Q: The target is the DUF4178 domain-containing protein from Salacisavirus pssm2.

Target sequence: MGTRSRIGLQLEGQIISVYHHWDGYPEWLGVTLNKKFNTREKVEELIDGGDMSSCDSEYGWDYNYINGDEVKREVSAPTYYSERGEDCPPKISESITEYLDQTERTDGEYAYLFDNGEWTCYEIGQYKHGGVKGKILDIPAEFPARMAF

Starting minibinder: DEEERAYELMRALLRRDRAMLQWLQRQGEEIVKFFLKRMMRRKFGVRPSPEVDEYVEELAEFVEELFEEMEQ

Computed backbone of the complex, before any changes:
Amino acid sequence: MGTRSRIGLQLEGQIISVYHHWDGYPEWLGVTLNKKFNTREKVEELIDGGDMSSCDSEYGWDYNYINGDEVKREVSAPTYYSERGEDCPPKISESITEYLDQTERTDGEYAYLFDNGEWTCYEIGQYKHGGVKGKILDIPAEFPARMAF
Amino acid sequence: DEEERAYELMRALLRRDRAMLQWLQRQGEEIVKFFLKRMMRRKFGVRPSPEVDEYVEELAEFVEELFEEMEQ
């Protein structure tokens, strides 16, 4: 069972988003989004593919990655469910509240939203934080060393 | 030109599909453009590009025109 999430883009008053199944926590997916999917065009292309099983930062890893700790990691491109011939199109929500509810309905623990050139990470797991859905979490600047191996 | 052919096919599809037109009308402009671009790629195999973005702008305007005609 993976750490489930949604990845969303703010388009005026609406949010367009896709399901993301594996490793959706901020230390992996959040860092990947910040490093590789950090412009409106890149985010649109990411979401255009529809629901995905994983999202790796294949195109952005290089050997000068972290403070002299050069980490080479074999990565792959986003893996979309539609690659098996079935379209899993993005979904639309009319507010941040609806987006968070949508994330919760698919057992997502995190919802990511790209707006004004920045990613924000919302935590859905209200039990861990006094029942407050949508607490904003920090996205780390770098991958943890243990994950880089 | 594959892009121009896809554009023409998109116009024909929009004229004939009332449910799609009504759905698109209920969305904000950016959502409309997003899905028009996606449909060009998925239905007609045309990848995103500046040329396609221009056709998508024209298609978005066309959606508005068609909806206005429906209201008359």

A: All structures and binding outcomes here are computed predictions, not laboratory measurements.

Q: Would E30N/K37Y/R41K/R42P hurt the binder's grip on the target?

A: Yes, predicted binding weakens sharply. In the starting binder, Glu30, Lys37, Arg41 and Arg42 on helix 3 form salt bridges with target Arg40, Glu44, Asp48 and Asp87, respectively. The variant has no reliable pose. Lost charge pairing may contribute, as may proline disrupting the helix.

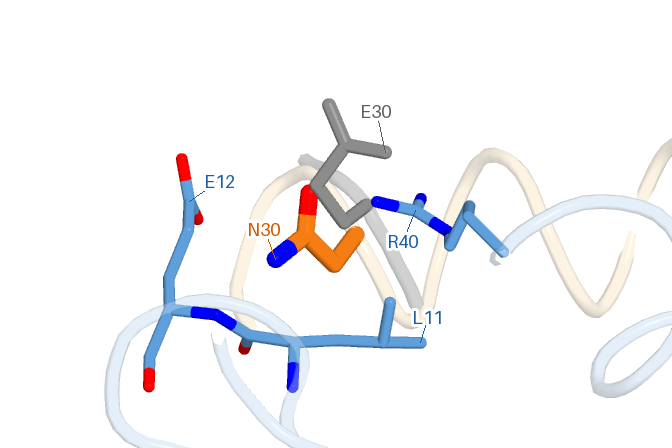
E30N near target Leu11, Glu12 and Arg40, with the old side chain gray, the new one orange and target residues blue. In every panel, a dashed line is a polar contact in that particular model; the discussion ignores those that don't recur across predictions.

Q: How does F34S/R41K/R42E change affinity?

A: It probably lowers it greatly. Binder Phe34 normally rests against target Ile16, Glu44, Ile47, Asp48 and Pro90. The variant's placement is uncertain, but serine would leave that largely nonpolar patch uncovered, and glutamate could repel target Asp87.

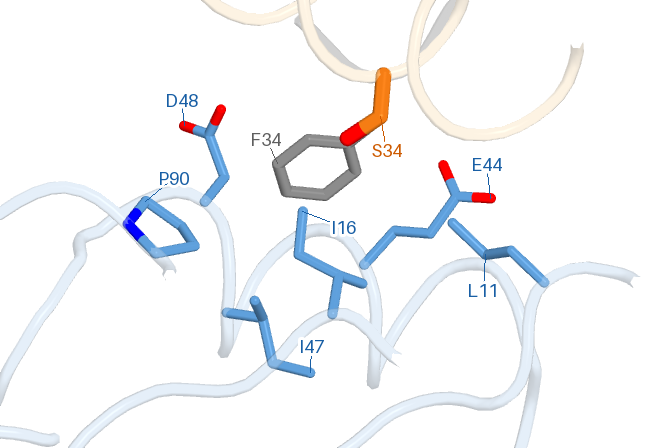
F34S near target Ile16, Ile47 and Pro90.

Q: D1S/I31V: keep or toss?

A: Keep; predicted binding improves, making this the running best. On binder helix 3, Val31 retains isoleucine's contacts with target Leu11, Gln14 and Ile92 but loses Ile16. The smaller branched side chain may fit more comfortably, though D1S, with no stable target contact, could also contribute.

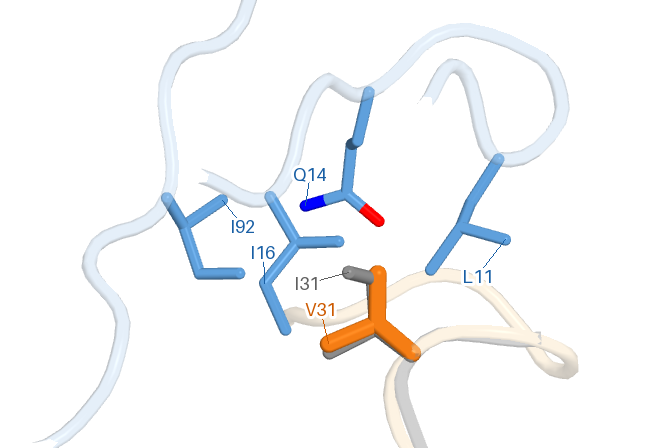
I31V among target Leu11, Gln14, Ile16 and Ile92.

Q: Is binding better after F34N/R41K, or not?

A: Not; it is predicted to be much worse, with no dependable pose. Lysine preserves the positive charge, so the likelier cause is replacing the binder's Phe34 ring with a small polar amide.

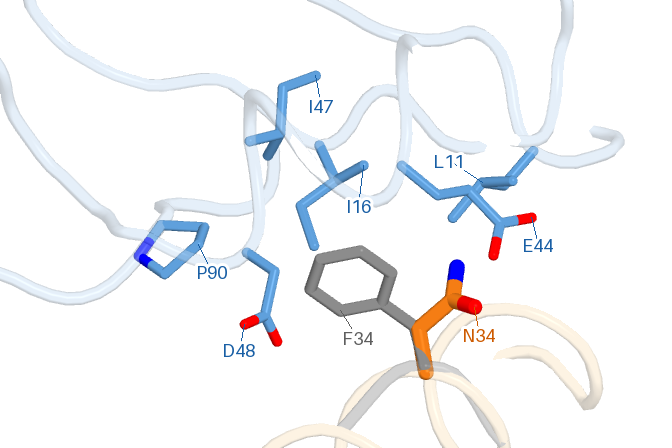
F34N near target Ile16, Ile47 and Pro90.

Q: Up, down, or flat: binding after E29T/E30A/E64R/M70L?

A: Up, in the prediction, and all four carry forward. Binder Glu29 and Glu30 both sit near target Glu12, so neutralizing them plausibly relieves repulsion, despite costing the bridge to target Arg40. Binder Thr29 only grazes target Glu12, Ala30 still lies against target Leu11 and Glu12, and Phe34 now reaches that leucine too. The helix 4 substitutions, at 64 and 70, make no lasting target contact.

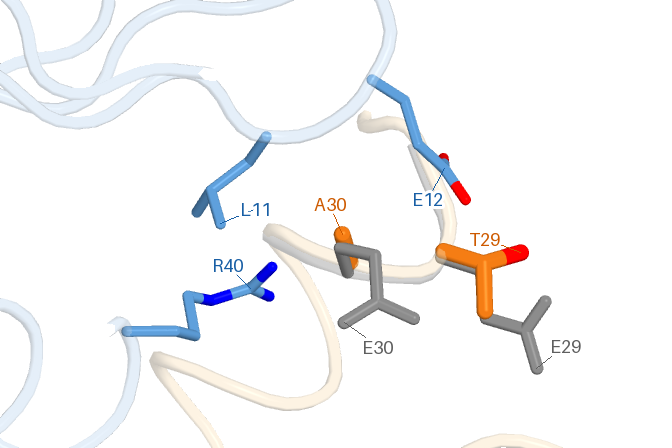
E30A and E29T near target Leu11, Glu12 and Arg40.

Q: Any binding benefit from Q27L/F35L/K37R/R38M?

A: None. It is a major predicted liability, with no clear docking position. In the running best, Gln27 hydrogen-bonds to target Gln14, and Phe35 covers target Ile16, Pro90 and Ile92. Binder Arg38 pairs with target Asp48 and Asp87 and hydrogen-bonds to the Asp48 backbone. Leucine and methionine side chains cannot reproduce those polar links.

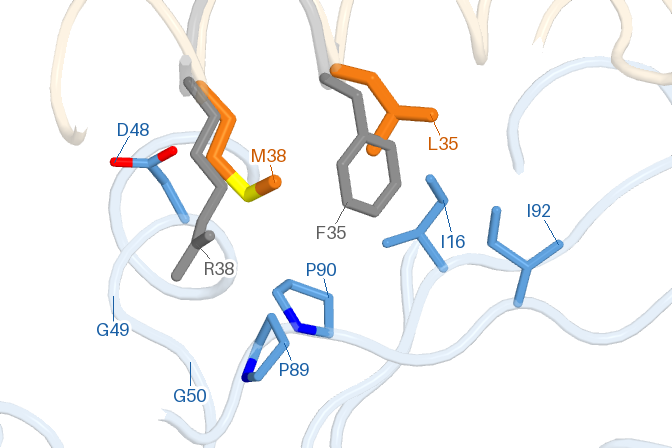
R38M and F35L near target Asp48, Pro90 and Ile92.

Q: Would F34V/F35H/R41F/R42N hurt the binder's grip?

A: Yes, modelled binding falls steeply, and the pose is unresolved. The binder gives up both interface phenylalanines and the arginines pairing with target Asp48 and Asp87 at 41 and 42, so packing and charge attraction probably suffer together.

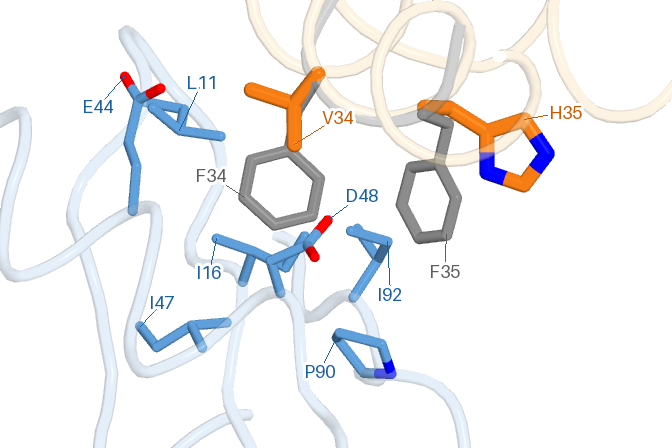
F34V and F35H near target Ile16, Ile47 and Ile92.

Q: How does L21V/R41K/P48T/V52L change affinity?

A: It probably raises it, and this becomes the running best. Binder Lys41 bridges to target Glu45 as well as Asp48, where arginine reaches only Asp48. In a binder loop, Thr48 adds a hydrogen bond to target Glu45 that proline cannot donate. These links may outweigh binder Phe34 losing target Leu11 and binder Phe35 losing target Ile16. Binder positions 21 and 52 stay off the interface, though no substitution is tested alone.

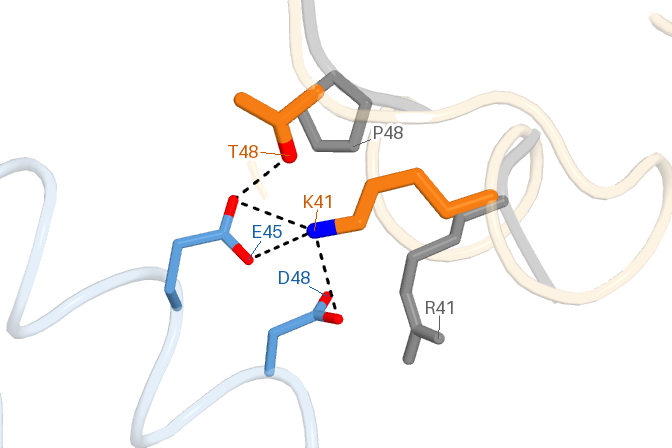
R41K and P48T beside target Glu45 and Asp48.

Q: A30L/F35Y/R38E/K41R: keep or toss?

A: Toss; expected binding is far worse, and no trustworthy pose emerges. Charge reversal at binder position 38 is a natural suspect, since it would put an acid beside target Asp48 and Asp87.

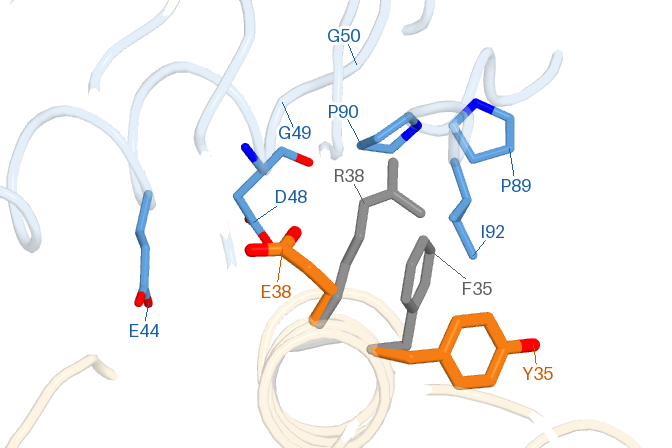
R38E and F35Y near target Asp48, Pro90 and Ile92.

Q: Is binding better after Q27T/V31F/R38I/R42H, or not?

A: Not; it is predicted to be worse, although the binder still docks. Its Thr27 touches target Gln14 without the hydrogen bond, and its Ile38 keeps only target Pro90, losing arginine's polar links. Binder Phe31 adds contacts with target Ile16 and Glu12, while binder His42 trades a salt bridge to target Asp87 for hydrogen bonds to Asp87 and the Asp48 backbone. The gains apparently fail to cover the losses.

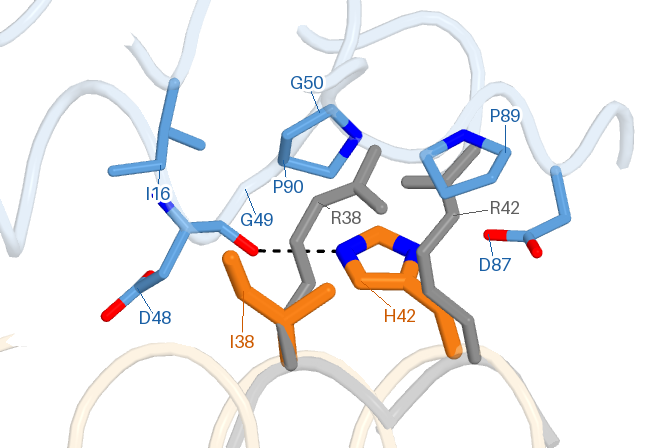
R42H and R38I near target Asp48, Asp87 and Pro90.

Q: Up, down, or flat after V31A/F35Y/R38H/K41N?

A: Far down, by prediction, with no settled pose. Alanine offers less surface to target Leu11 and Ile92, and the binder probably forfeits the salt bridges of Arg38 and Lys41, since histidine is mostly neutral and asparagine uncharged.

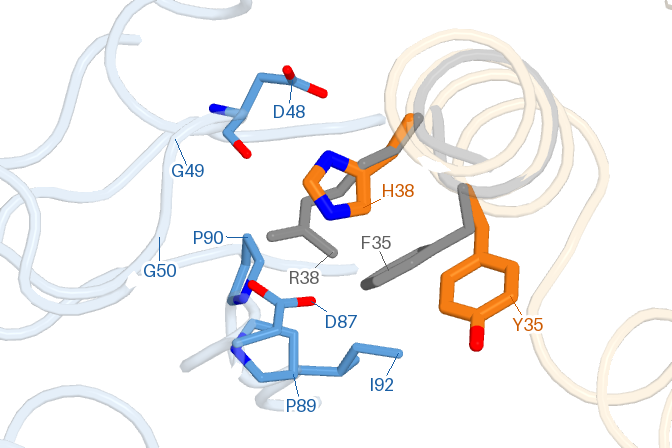
R38H and F35Y near target Asp48, Asp87 and Ile92.

Q: Any benefit from F35L/R38M/K41H?

A: None; computed binding is much poorer, and the new contacts are uncertain. This step removes positive charges facing target Glu45, Asp48 and Asp87, plus the ring on target Pro90 and Ile92. Either loss could matter.

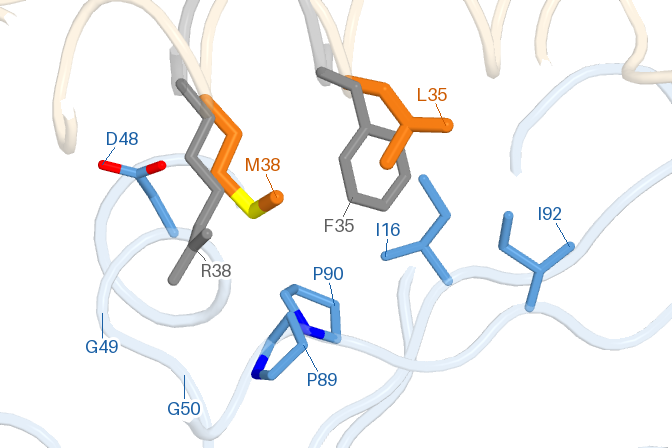
R38M and F35L near target Asp48, Pro89 and Ile92.

Q: Would T29G/R38P/K41H hurt the grip?

A: Yes, severely, according to the prediction, which cannot place the binder reliably. Besides removing the charges of binder Arg38 and Lys41, it puts glycine and proline into helix 3, possibly destabilizing the main binding helix.

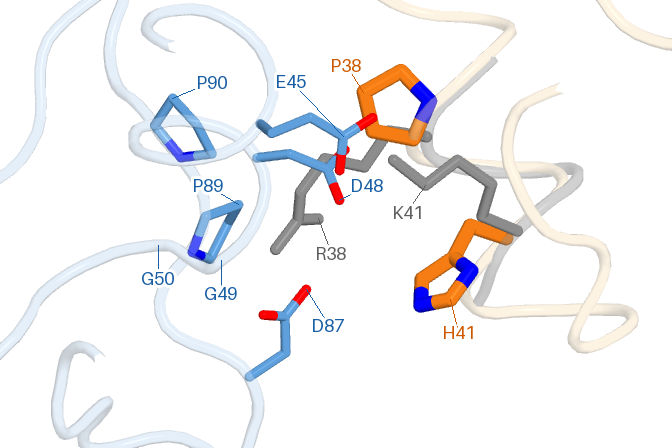
R38P and K41H near target Glu45, Asp48 and Asp87.

Q: How does R11A/A19G/Q25G change affinity?

A: It probably raises it, giving a new running best. These positions on binder helices 1 and 2 make no persistent target contact before or after. Binder Arg42 shifts a hydrogen bond from target Ser82 to the Gly49 backbone, but the contacts do not clearly explain the gain.

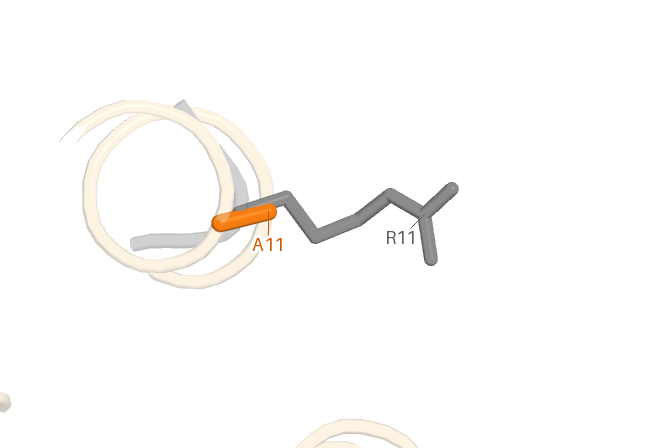
R11A, with no target residue close enough to draw.

Q: Q27M/V31M/F35Y/R38Y: keep or toss?

A: Toss; predicted binding drops heavily, leaving no credible pose. The binder loses the amide that bonds to target Gln14 and the charge that pairs with target Asp87. Larger side chains at 31 and 35 may also crowd target Ile92.

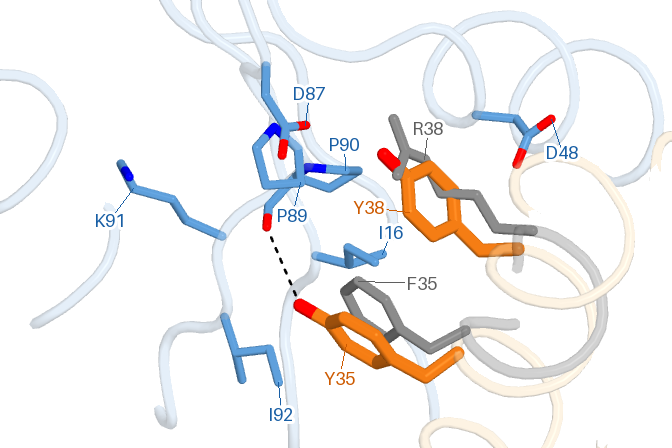
R38Y and F35Y near target Asp87, Pro90 and Ile92.

Q: Is binding better after Q27L/A30L/F34W/R42N?

A: No, it is modelled as far worse, with the placement in doubt. Tryptophan may be too bulky for the site of binder Phe34, but losing side-chain links to target Gln14 and Asp87 could matter as much.

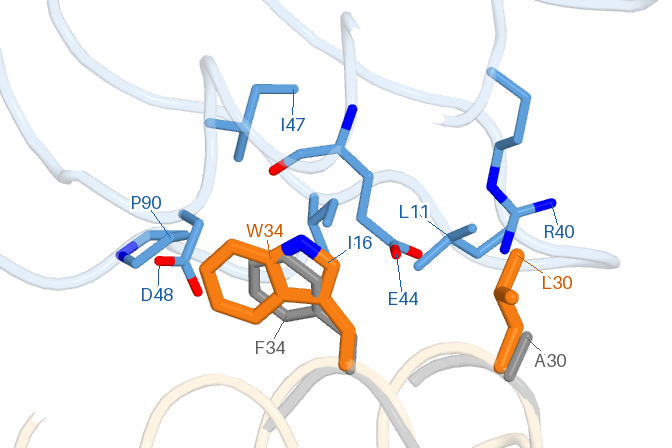
F34W and A30L near target Leu11, Ile16 and Ile47.

Q: Up, down, or flat after Y7A/M39S?

A: About flat in the prediction, so the running best stands. Binder positions 7, on helix 1, and 39, on helix 3, have no regular target contact before or after, which may explain their tolerance.

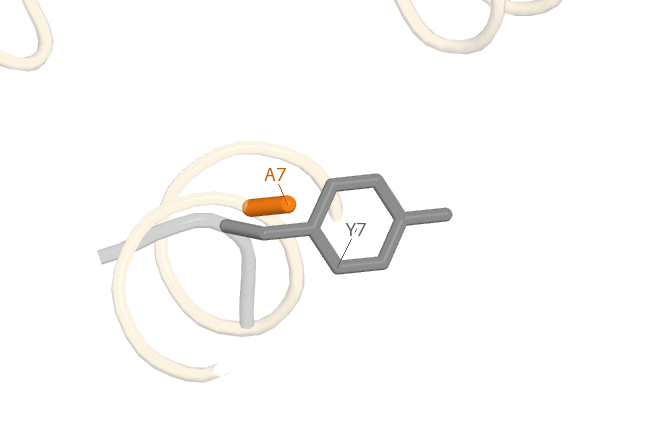
Y7A, with no target residue close enough to draw.

Q: Any benefit from T29S/F34L/R38K?

A: None. These conservative substitutions bring a large predicted loss and no convincing pose. Leucine may underfill the site of binder Phe34, and lysine lacks the broad guanidinium group that may let binder Arg38 engage target Asp48 and Asp87 together.

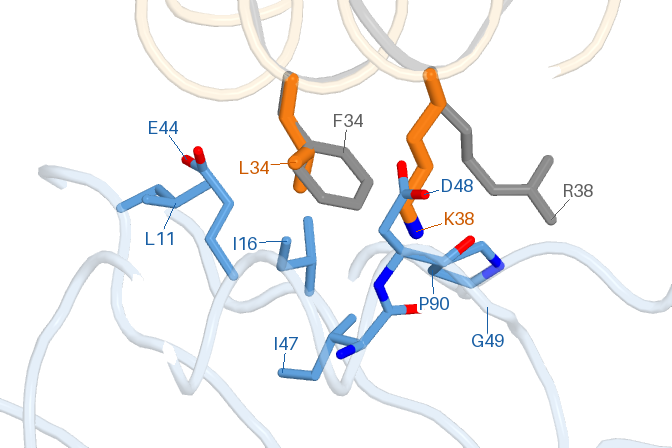
R38K and F34L near target Ile16, Asp48 and Pro90.

Q: Would Q27N/V31L/F34W/F35M hurt the grip?

A: Yes, expected binding is much weaker, with no well-defined pose. Binder positions 31, 34 and 35 remain hydrophobic, suggesting that shape matters too, although the shorter Asn27 might also miss target Gln14.

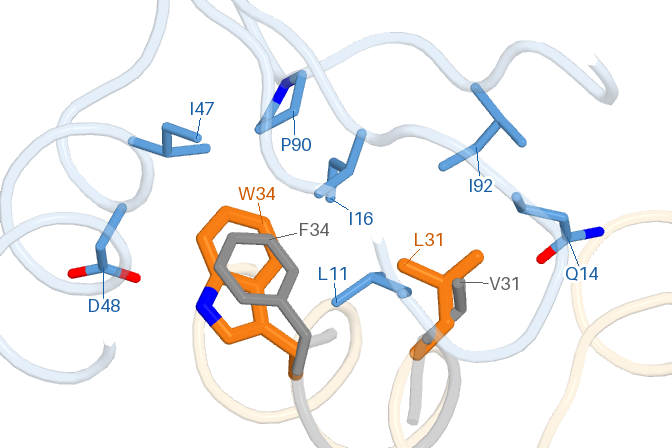
F34W and V31L near target Leu11, Ile16 and Ile92.

Q: Which design comes out best overall?

A: The one combining D1S/I31V, E29T/E30A/E64R/M70L, L21V/R41K/P48T/V52L and R11A/A19G/Q25G. It is predicted to bind far better than the start, with a confidently modelled interface.

Final sequence: SEEERAYELMAALLRRDRGMVQWLGRQGTAVVKFFLKRMMKRKFGVRTSPELDEYVEELAEFVRELFEELEQ

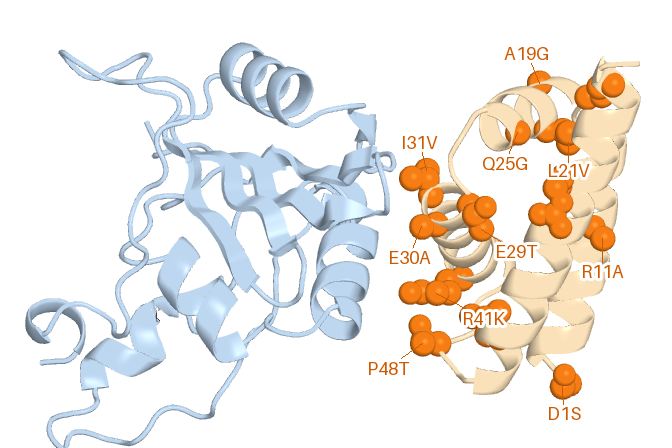
The final complex, with the target pale blue, the binder pale orange and side chains that differ from the start as orange spheres.

Q: What does this target want from a binder?

A: The predictions favor a closely fitted hydrophobic center: binder Val31, Phe34 and Phe35, assisted by Trp23, covering target Leu11, Ile16, Ile47, Pro90 and Ile92. Alongside it they favor positive side chains, with binder Lys37 pairing with target Glu44, binder Lys41 with target Glu45 and Asp48, and binder Arg38 and Arg42 with target Asp87.

At the edges, they favor small neutral residues at binder positions 29 and 30 near target Glu12, plus hydrogen bonds from binder Gln27 and Gly28 to target Gln14 and from binder Thr48 to target Glu45.

They disfavor acids facing the target's acids, proline within helix 3, and replacing binder Phe34, Phe35, Arg38 or Arg42. Every variant altering one of those four fares worse, though always with several substitutions at once, so each position's individual importance remains an inference.